Side-chain changes in a minibinder against a DUF1795 domain-containing protein

The binder covered a largely helical surface of a DUF1795 domain-containing protein from Sphingobacteriales, where exposed hydrophobic side chains lay among polar and charged ones. The 69-residue minibinder met this surface mainly through its first two helices. All structures and outcomes described here were computed, so they are predictions of binding and not measurements.

Target sequence: MKIYLTLSFLLFLLPAFSQELFWLENGIKYDNSRVQPFMQSLSSKNDFVLAFRTYFTGEGASSAKYFILTGKDEQLRAYSYAKDMLIDLDLSPHSLEQIWKTFQQNDLFRIRDEKDIPNFCAKKYEIYESYTYEFTILSQGQIKVLSYYSPEYYIEACYGISERQNIINSVAIINLLVPGY

Starting binder sequence: MFLSSVKALLNAQLPLLGDNSEEIEKFIDKLEEYFLEKYEEFRKRGKSNPSERERIKKYLKEQREKVRK

Backbone model:
Amino acid sequence: MKIYLTLSFLLFLLPAFSQELFWLENGIKYDNSRVQPFMQSLSSKNDFVLAFRTYFTGEGASSAKYFILTGKDEQLRAYSYAKDMLIDLDLSPHSLEQIWKTFQQNDLFRIRDEKDIPNFCAKKYEIYESYTYEFTILSQGQIKVLSYYSPEYYIEACYGISERQNIINSVAIINLLVPGY
Amino acid sequence: MFLSSVKALLNAQLPLLGDNSEEIEKFIDKLEEYFLEKYEEFRKRGKSNPSERERIKKYLKEQREKVRK
Repeated sequence: MKIYLTLSFLLFLLPAFSQELFWLENGIKYDNSRVQPFMQSLSSKNDFVLAFRTYFTGEGASSAKYFILTGKDEQLRAYSYAKDMLIDLDLSPHSLEQIWKTFQQNDLFRIRDEKDIPNFCAKKYEIYESYTYEFTILSQGQIKVLSYYSPEYYIEACYGISERQNIINSVAIINLLVPGY
Repeated sequence: MFLSSVKALLNAQLPLLGDNSEEIEKFIDKLEEYFLEKYEEFRKRGKSNPSERERIKKYLKEQREKVRK
């Protein structure tokens, strides 16, 4: 009798652990005014939405082309969004899994944004006319934005910030597997 | 820096690619192309480790040889 109660308690905890895959560390609650309409629409149909873009200093933030990964009931889909057009990329299930596993292994749902890292040293080694990688993640009613300025440069100039490697790896898998990125 | 990314990405993908040597070699070719291009971008800015290009090529050559066996 006592052994069965202990085992039942452990089994009851298993479903809670599976839902933590989509929990955003340092996410904030969002409303529609903080999120572009295409992301809102995707978020209403999915367990998570992850939108990626690269932009350069001086470019308008709203003019970028996005790579988007979504998940619903363990089914992954990928899209491109540009100029008000959302296009299904029709990536194979294998490629989608490679991208998602890379994002998981690089802790995108867990890592801090660059500006929240103590002593991230952007001002000390400032460079001009460079790019920013941006991931926007919507999950469980929260949003997190990861904006890393030229992390390939700063990971050498200002070591000790492992999150830069996580971003570099996550961007690389998109470029490797997604045509046009 | 780039060599670390090459190793991390290949090691992360090997379990997903299984024993499919053709797909592993295609992925290695993509890794090499991408990161050698990134190296060249850094070289043009005067920020490159001269040995890193050769270390990436050597590492990936070794990985191709493992897959072919």

Every change was made in the binder. Each mutant was built on, and compared with, the best design up to that point, called the baseline.

Y34I underperformed severely in silico. In helix 2, Tyr34 had rested against target Ala172, Asn175 and Leu176 and hydrogen-bonded to Asn175. Isoleucine lacks both the ring's reach and the hydroxyl, but the mutant could not be placed reliably on the target, so the two losses could not be separated.

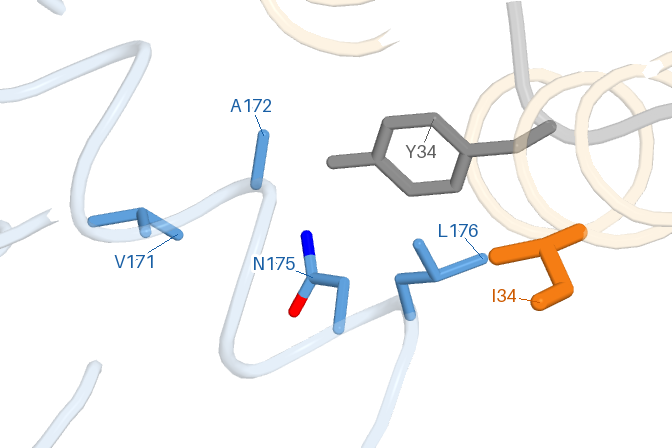
Y34I beside target Val171, Ala172, Asn175 and Leu176, with the old side chain gray, the new one orange and target residues blue. Only one of the repeated predictions is pictured each time, with dashes for its possible hydrogen bonds; only those that persist from model to model count as bonds in the text.

L17H left the prediction essentially unchanged and was not kept. Like the leucine, this helix 1 histidine lay against target His94. It added a hydrogen bond to target Gln98, while binder Gln13 lost contact with target Ile173.

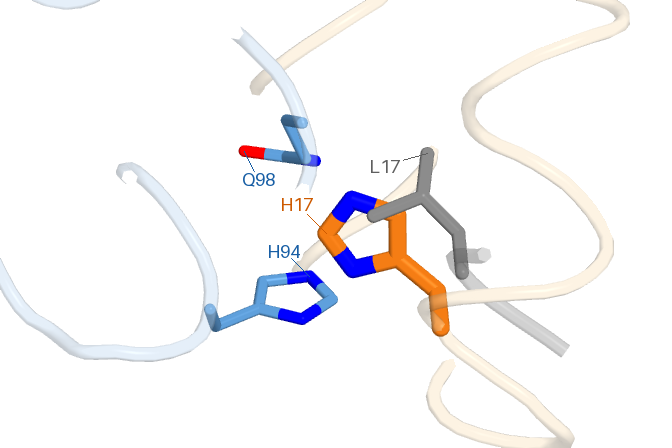
L17H with target His94 and Gln98.

With A12G, the modelled interface improved greatly, and this mutant became the baseline. Ala12 in helix 1 had only grazed target Gln105, whereas the glycine backbone hydrogen-bonded to it. Removing the methyl group probably allowed a closer approach, although binder Gln13 again lost contact with target Ile173.

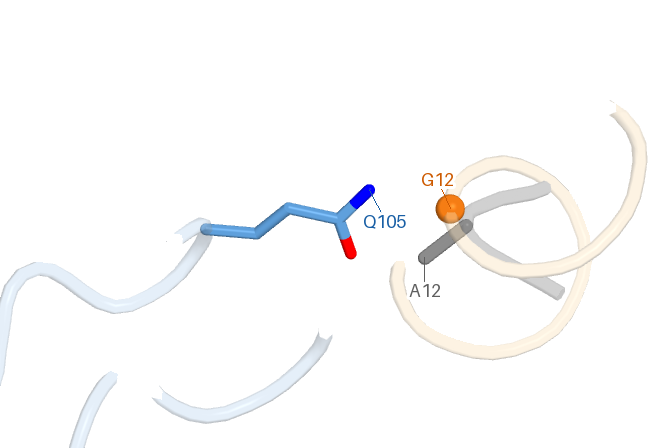
A12G with target Gln105.

R45F was predicted to be tolerated, without a gain, and was set aside. Arg45 in helix 2 had brushed target Ser130, and phenylalanine found no lasting partner, suggesting a peripheral position.

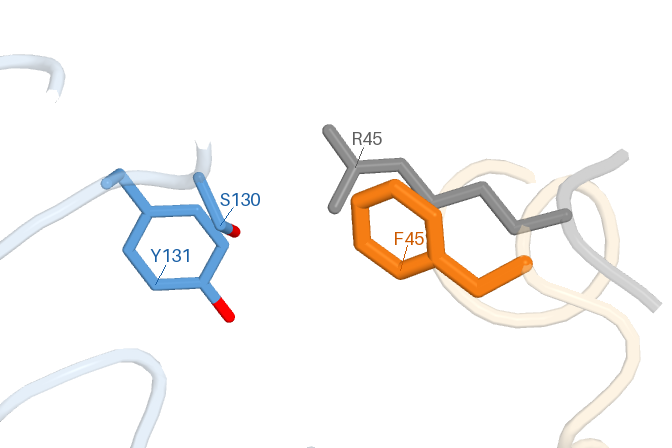
R45F with target Ser130 and Tyr131.

L16R/F27T/K30E/F42E came out far behind in the prediction, with no dependable binding arrangement. In the baseline, Leu16 in helix 1 had contacted target Glu97, Gln98 and Lys101. In helix 2, Phe27 had covered target Ile173 and Leu176, Lys30 had skimmed Leu176 and Leu177, and Phe42 had met Glu152 and Tyr153. Stripping away so much nonpolar surface was a plausible cause, but no single change could be blamed.

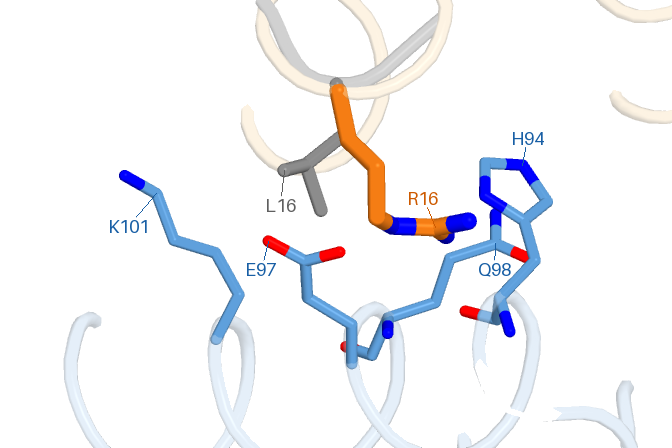
L16R, with the mutant overlaid on the baseline's pose, beside target His94, Glu97, Gln98 and Lys101.

A8Q outperformed the baseline in silico and replaced it. Ala8 in helix 1 had scarcely reached target Asn169. The longer glutamine hydrogen-bonded to it, an amide pairing that probably explained the gain.

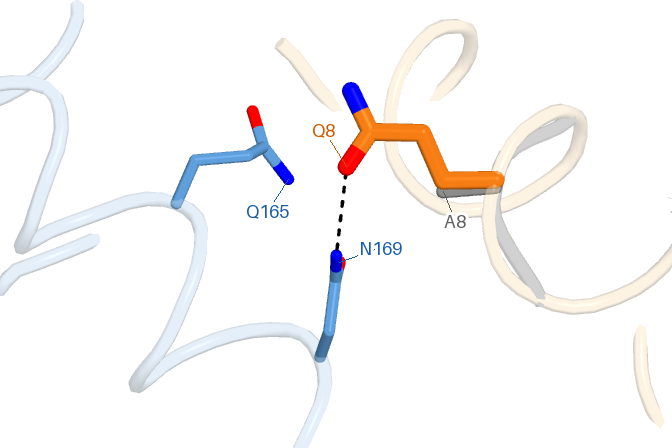
A8Q with target Gln165 and Asn169.

S4N made no appreciable difference to the prediction and was not adopted at this step. Serine and asparagine at this helix 1 position both made only glancing contact with target Gln165.

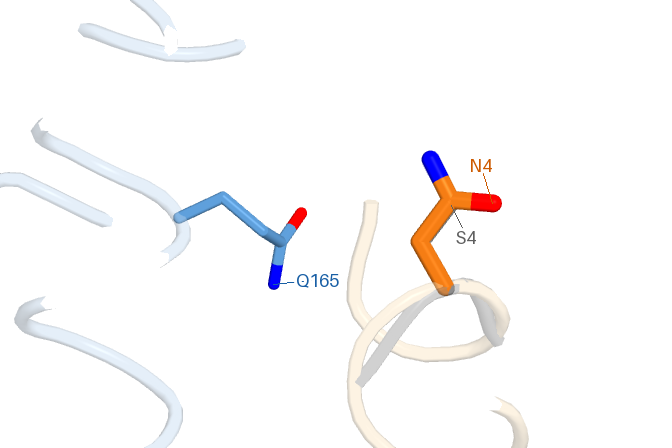
S4N with target Gln165.

L16K was less likely to bind, by the model. Lysine formed a salt bridge with target Glu97 and touched His94, but gave up the leucine's packing against Gln98 and Lys101. Binder Gln8 gained contacts, including a hydrogen bond to target Asn106, while binder Leu9, Gly12 and Gln13 lost interactions with target Asn169, Gln105 and the Gln98 backbone, respectively. The new charge pair apparently did not make up for a shifted helix 1.

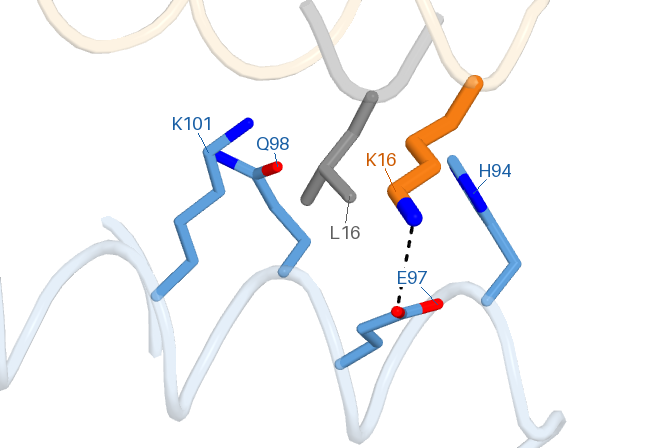
L16K with target His94, Glu97, Gln98 and Lys101.

K47L came out level with the baseline in the prediction and was dropped. Both side chains at this loop position leaned on target Tyr153, so the contact seemed not to need a charge.

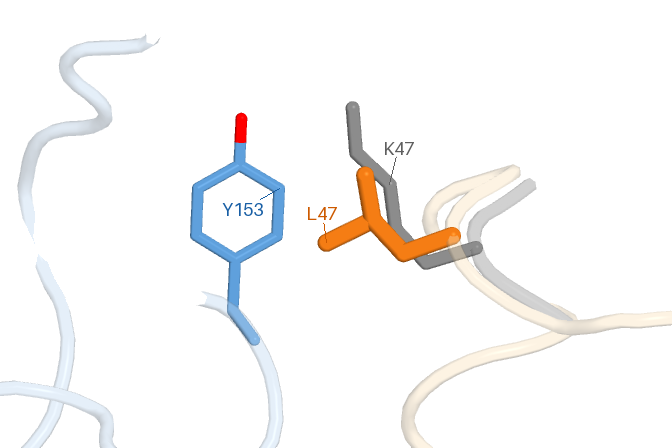
K47L with target Tyr153.

S4N/Q13N/L17F/E37K was predicted to be advantageous, and all four changes entered the baseline. In helix 1, the shorter Asn13 kept hydrogen bonds to target Gln98 and Thr102, though not to the Gln98 backbone. Phe17 settled against target His94, which Leu17 had by then only brushed, and the backbone of binder Leu16 gained a hydrogen bond to His94. Asn4 stayed marginal, and position 37 in helix 2 had no steady partner before or after. The contacts pointed to positions 13 and 17, but the credit could not be assigned.

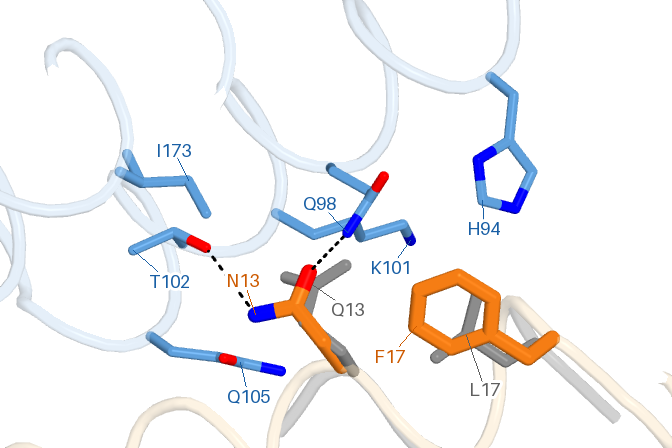
Q13N and L17F with target His94, Gln98, Lys101, Thr102, Gln105 and Ile173.

The F27H mutant underperformed in silico. Histidine left the hydrophobic patch of target Ile173 and Leu176 that phenylalanine had covered, and only grazed Gln98. Binder Met1 gained contacts, but binder Gln8 and Leu9 lost theirs with target Asn169, and Asn13 lost its hydrogen bond to target Gln98. A polar ring appeared ill suited to this patch.

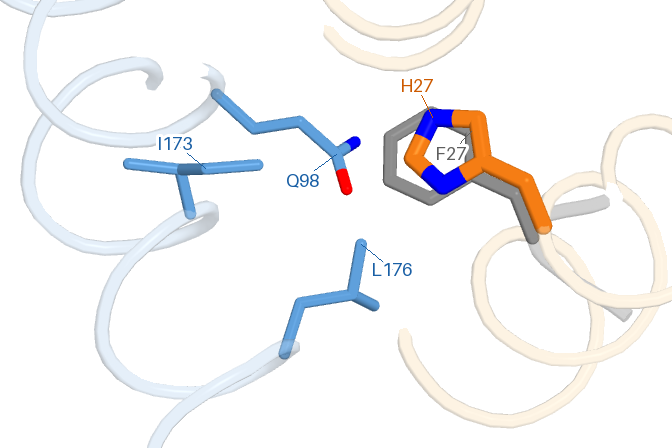
F27H with target Gln98, Ile173 and Leu176.

With F27V, the modelled interface deteriorated sharply. Valine made no sustained contact with the target. Binder Gly12 also lost its bond to target Gln105, and binder Leu16 its interactions with target His94 and Lys101. Together with the histidine result, this suggested that position 27 needed both size and hydrophobicity.

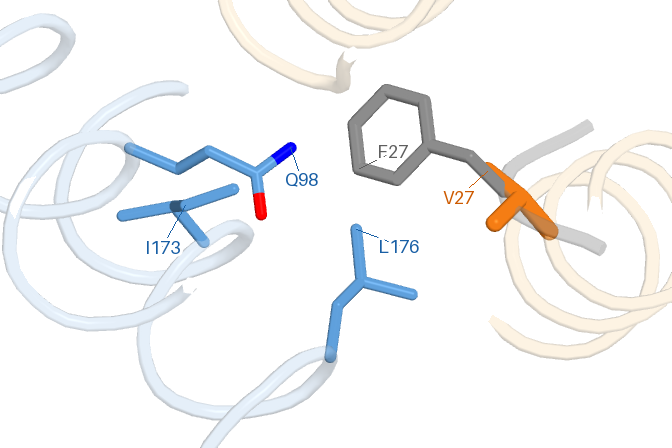
F27V with target Gln98, Ile173 and Leu176.

S5F came out behind in the prediction. Ser5 in helix 1 had hydrogen-bonded to target Gln165 and Asn169, whereas phenylalanine lay against Ile155, Gln165 and Ile168. Binder Gln8 picked up a bond to target Gln165, and binder Glu52 no longer sat near the like charge of target Glu156, but the binder's Met1 backbone lost its bond to Glu156. The small hydroxyl's bonds seemed to be worth more than the added packing.

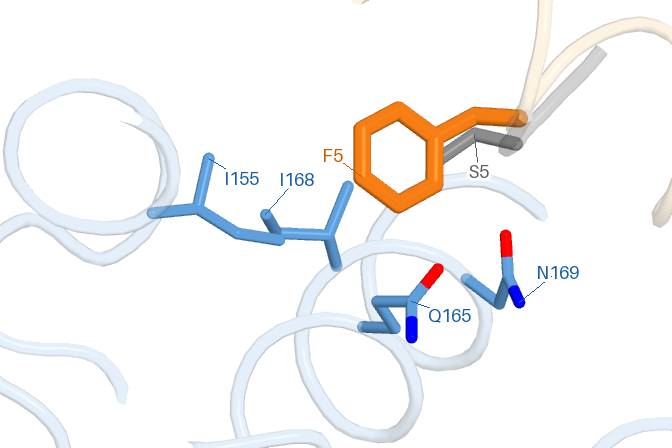
S5F with target Ile155, Gln165, Ile168 and Asn169.

F42H was predicted to be neutral and was not retained. Histidine preserved the phenylalanine's contacts with target Glu152 and Tyr153, although the bond from binder Met1 to target Glu156 disappeared.

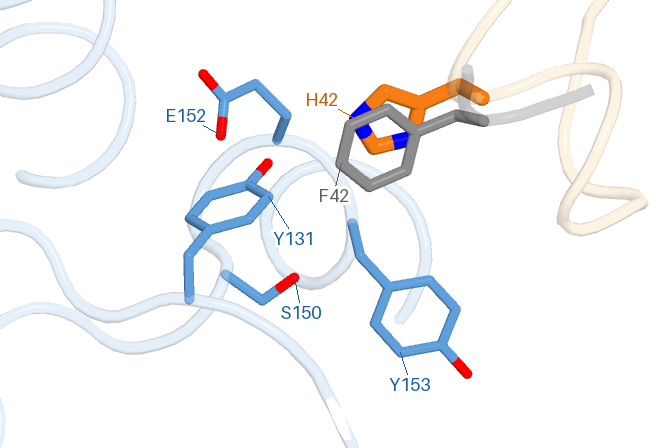
F42H with target Tyr131, Ser150, Glu152 and Tyr153.

F42D likewise performed on a par with the baseline in silico and was not kept. Aspartate made only faint contact with target Glu152 and none with Tyr153, and the same Met1 bond was lost. Since even an acid beside a glutamate was tolerated, the ring at position 42 probably contributed little.

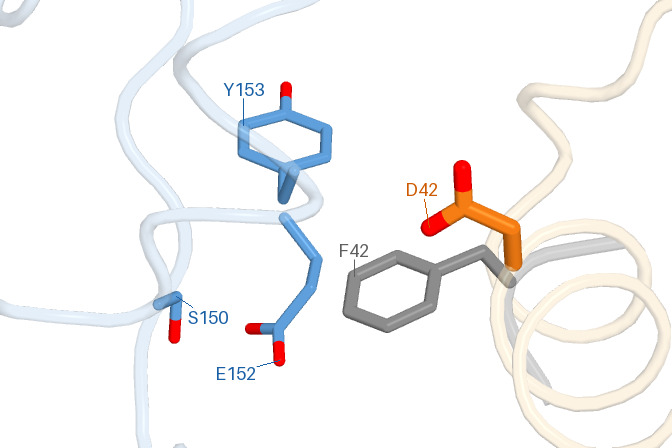
F42D with target Ser150, Glu152 and Tyr153.

M1L/L16Q/F17L/K47E was predicted to be highly damaging. At the N-terminus, Leu1 contacted target Ile155 and Glu156 in place of the backbone bond to Glu156. Gln16 kept contact with target Gln98 and Lys101 but lost Glu97 and the bond to His94. Leu17 only skimmed target His94 and Gln98, while Glu47 still rested on target Tyr153. A looser hold around His94 may have contributed, though the changes were not tested separately.

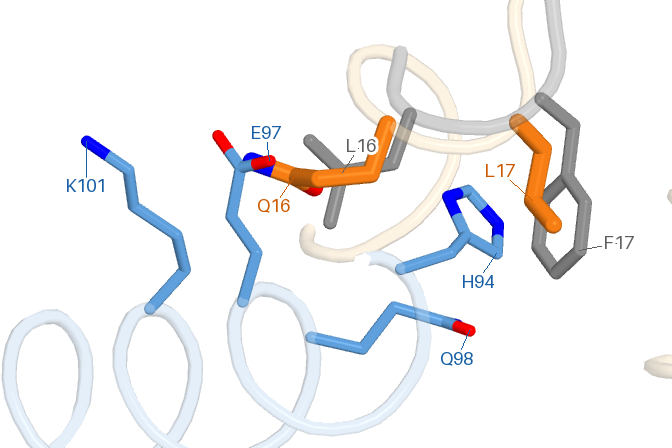
L16Q and F17L with target His94, Glu97, Gln98 and Lys101.

N13F was much less likely to bind, by the model. Phenylalanine still lay against target Gln98 but could not reproduce the asparagine's hydrogen bonds to Gln98 and Thr102. Binder Leu9 moved from target Asn169 to Ile173, and Gly12 and Met1 lost their backbone bonds. New contacts from binder Met1 to target Ile155 and from binder Gln8 to target Asn106 did not compensate. The bulky ring probably displaced helix 1 from a site suited to an amide.

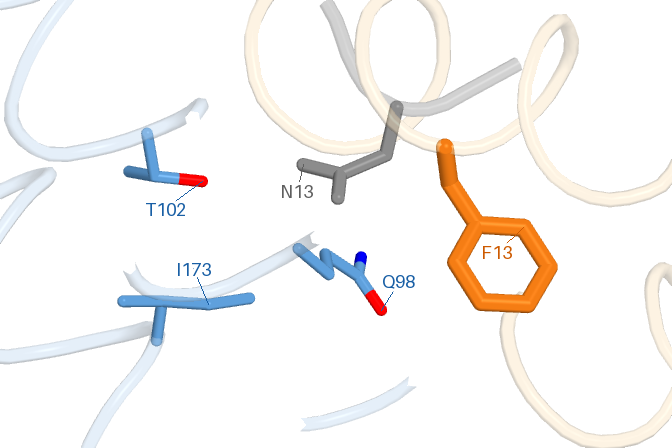
N13F with target Gln98, Thr102 and Ile173.

The best design overall carried S4N/A8Q/G12 in place of Ala12, together with Q13N/L17F/E37K. It far outperformed the starting binder in silico, and its interface was modelled with confidence.

Final binder sequence: MFLNSVKQLLNGNLPLFGDNSEEIEKFIDKLEEYFLKKYEEFRKRGKSNPSERERIKKYLKEQREKVRK

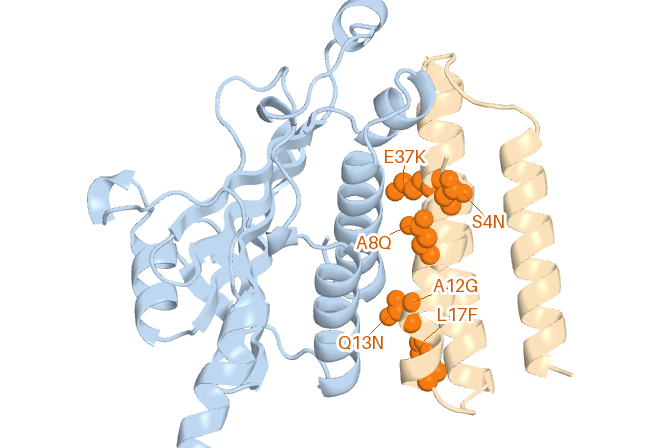
The final complex, with the target pale blue, the binder pale orange and side chains that differ from the start as orange spheres.

The predictions favored a binder that covered the target's hydrophobic patch with large rings on helix 2: Phe27 against target Ile173 and Leu176, and Tyr34 against Ala172, Asn175 and Leu176. Binder Leu31 and Phe35 shared this patch, and Lys38 formed a salt bridge with target Glu152, but these were never varied. Along helix 1, the model favored close hydrogen bonding: serine at 5 for target Gln165 and Asn169, glutamine at 8 for Asn169, glycine at 12 for Gln105, and an amide at 13 for Gln98 and Thr102. Leucine was preferred at 16, with phenylalanine at 17 accompanying a gain near target His94. Binder positions 4, 42, 45 and 47 tolerated the single changes tried. The changes to avoid, by these predictions, were a smaller or polar side chain at 27, isoleucine at 34, a bulky ring at 5 or 13, and lysine at 16, even though it made a salt bridge.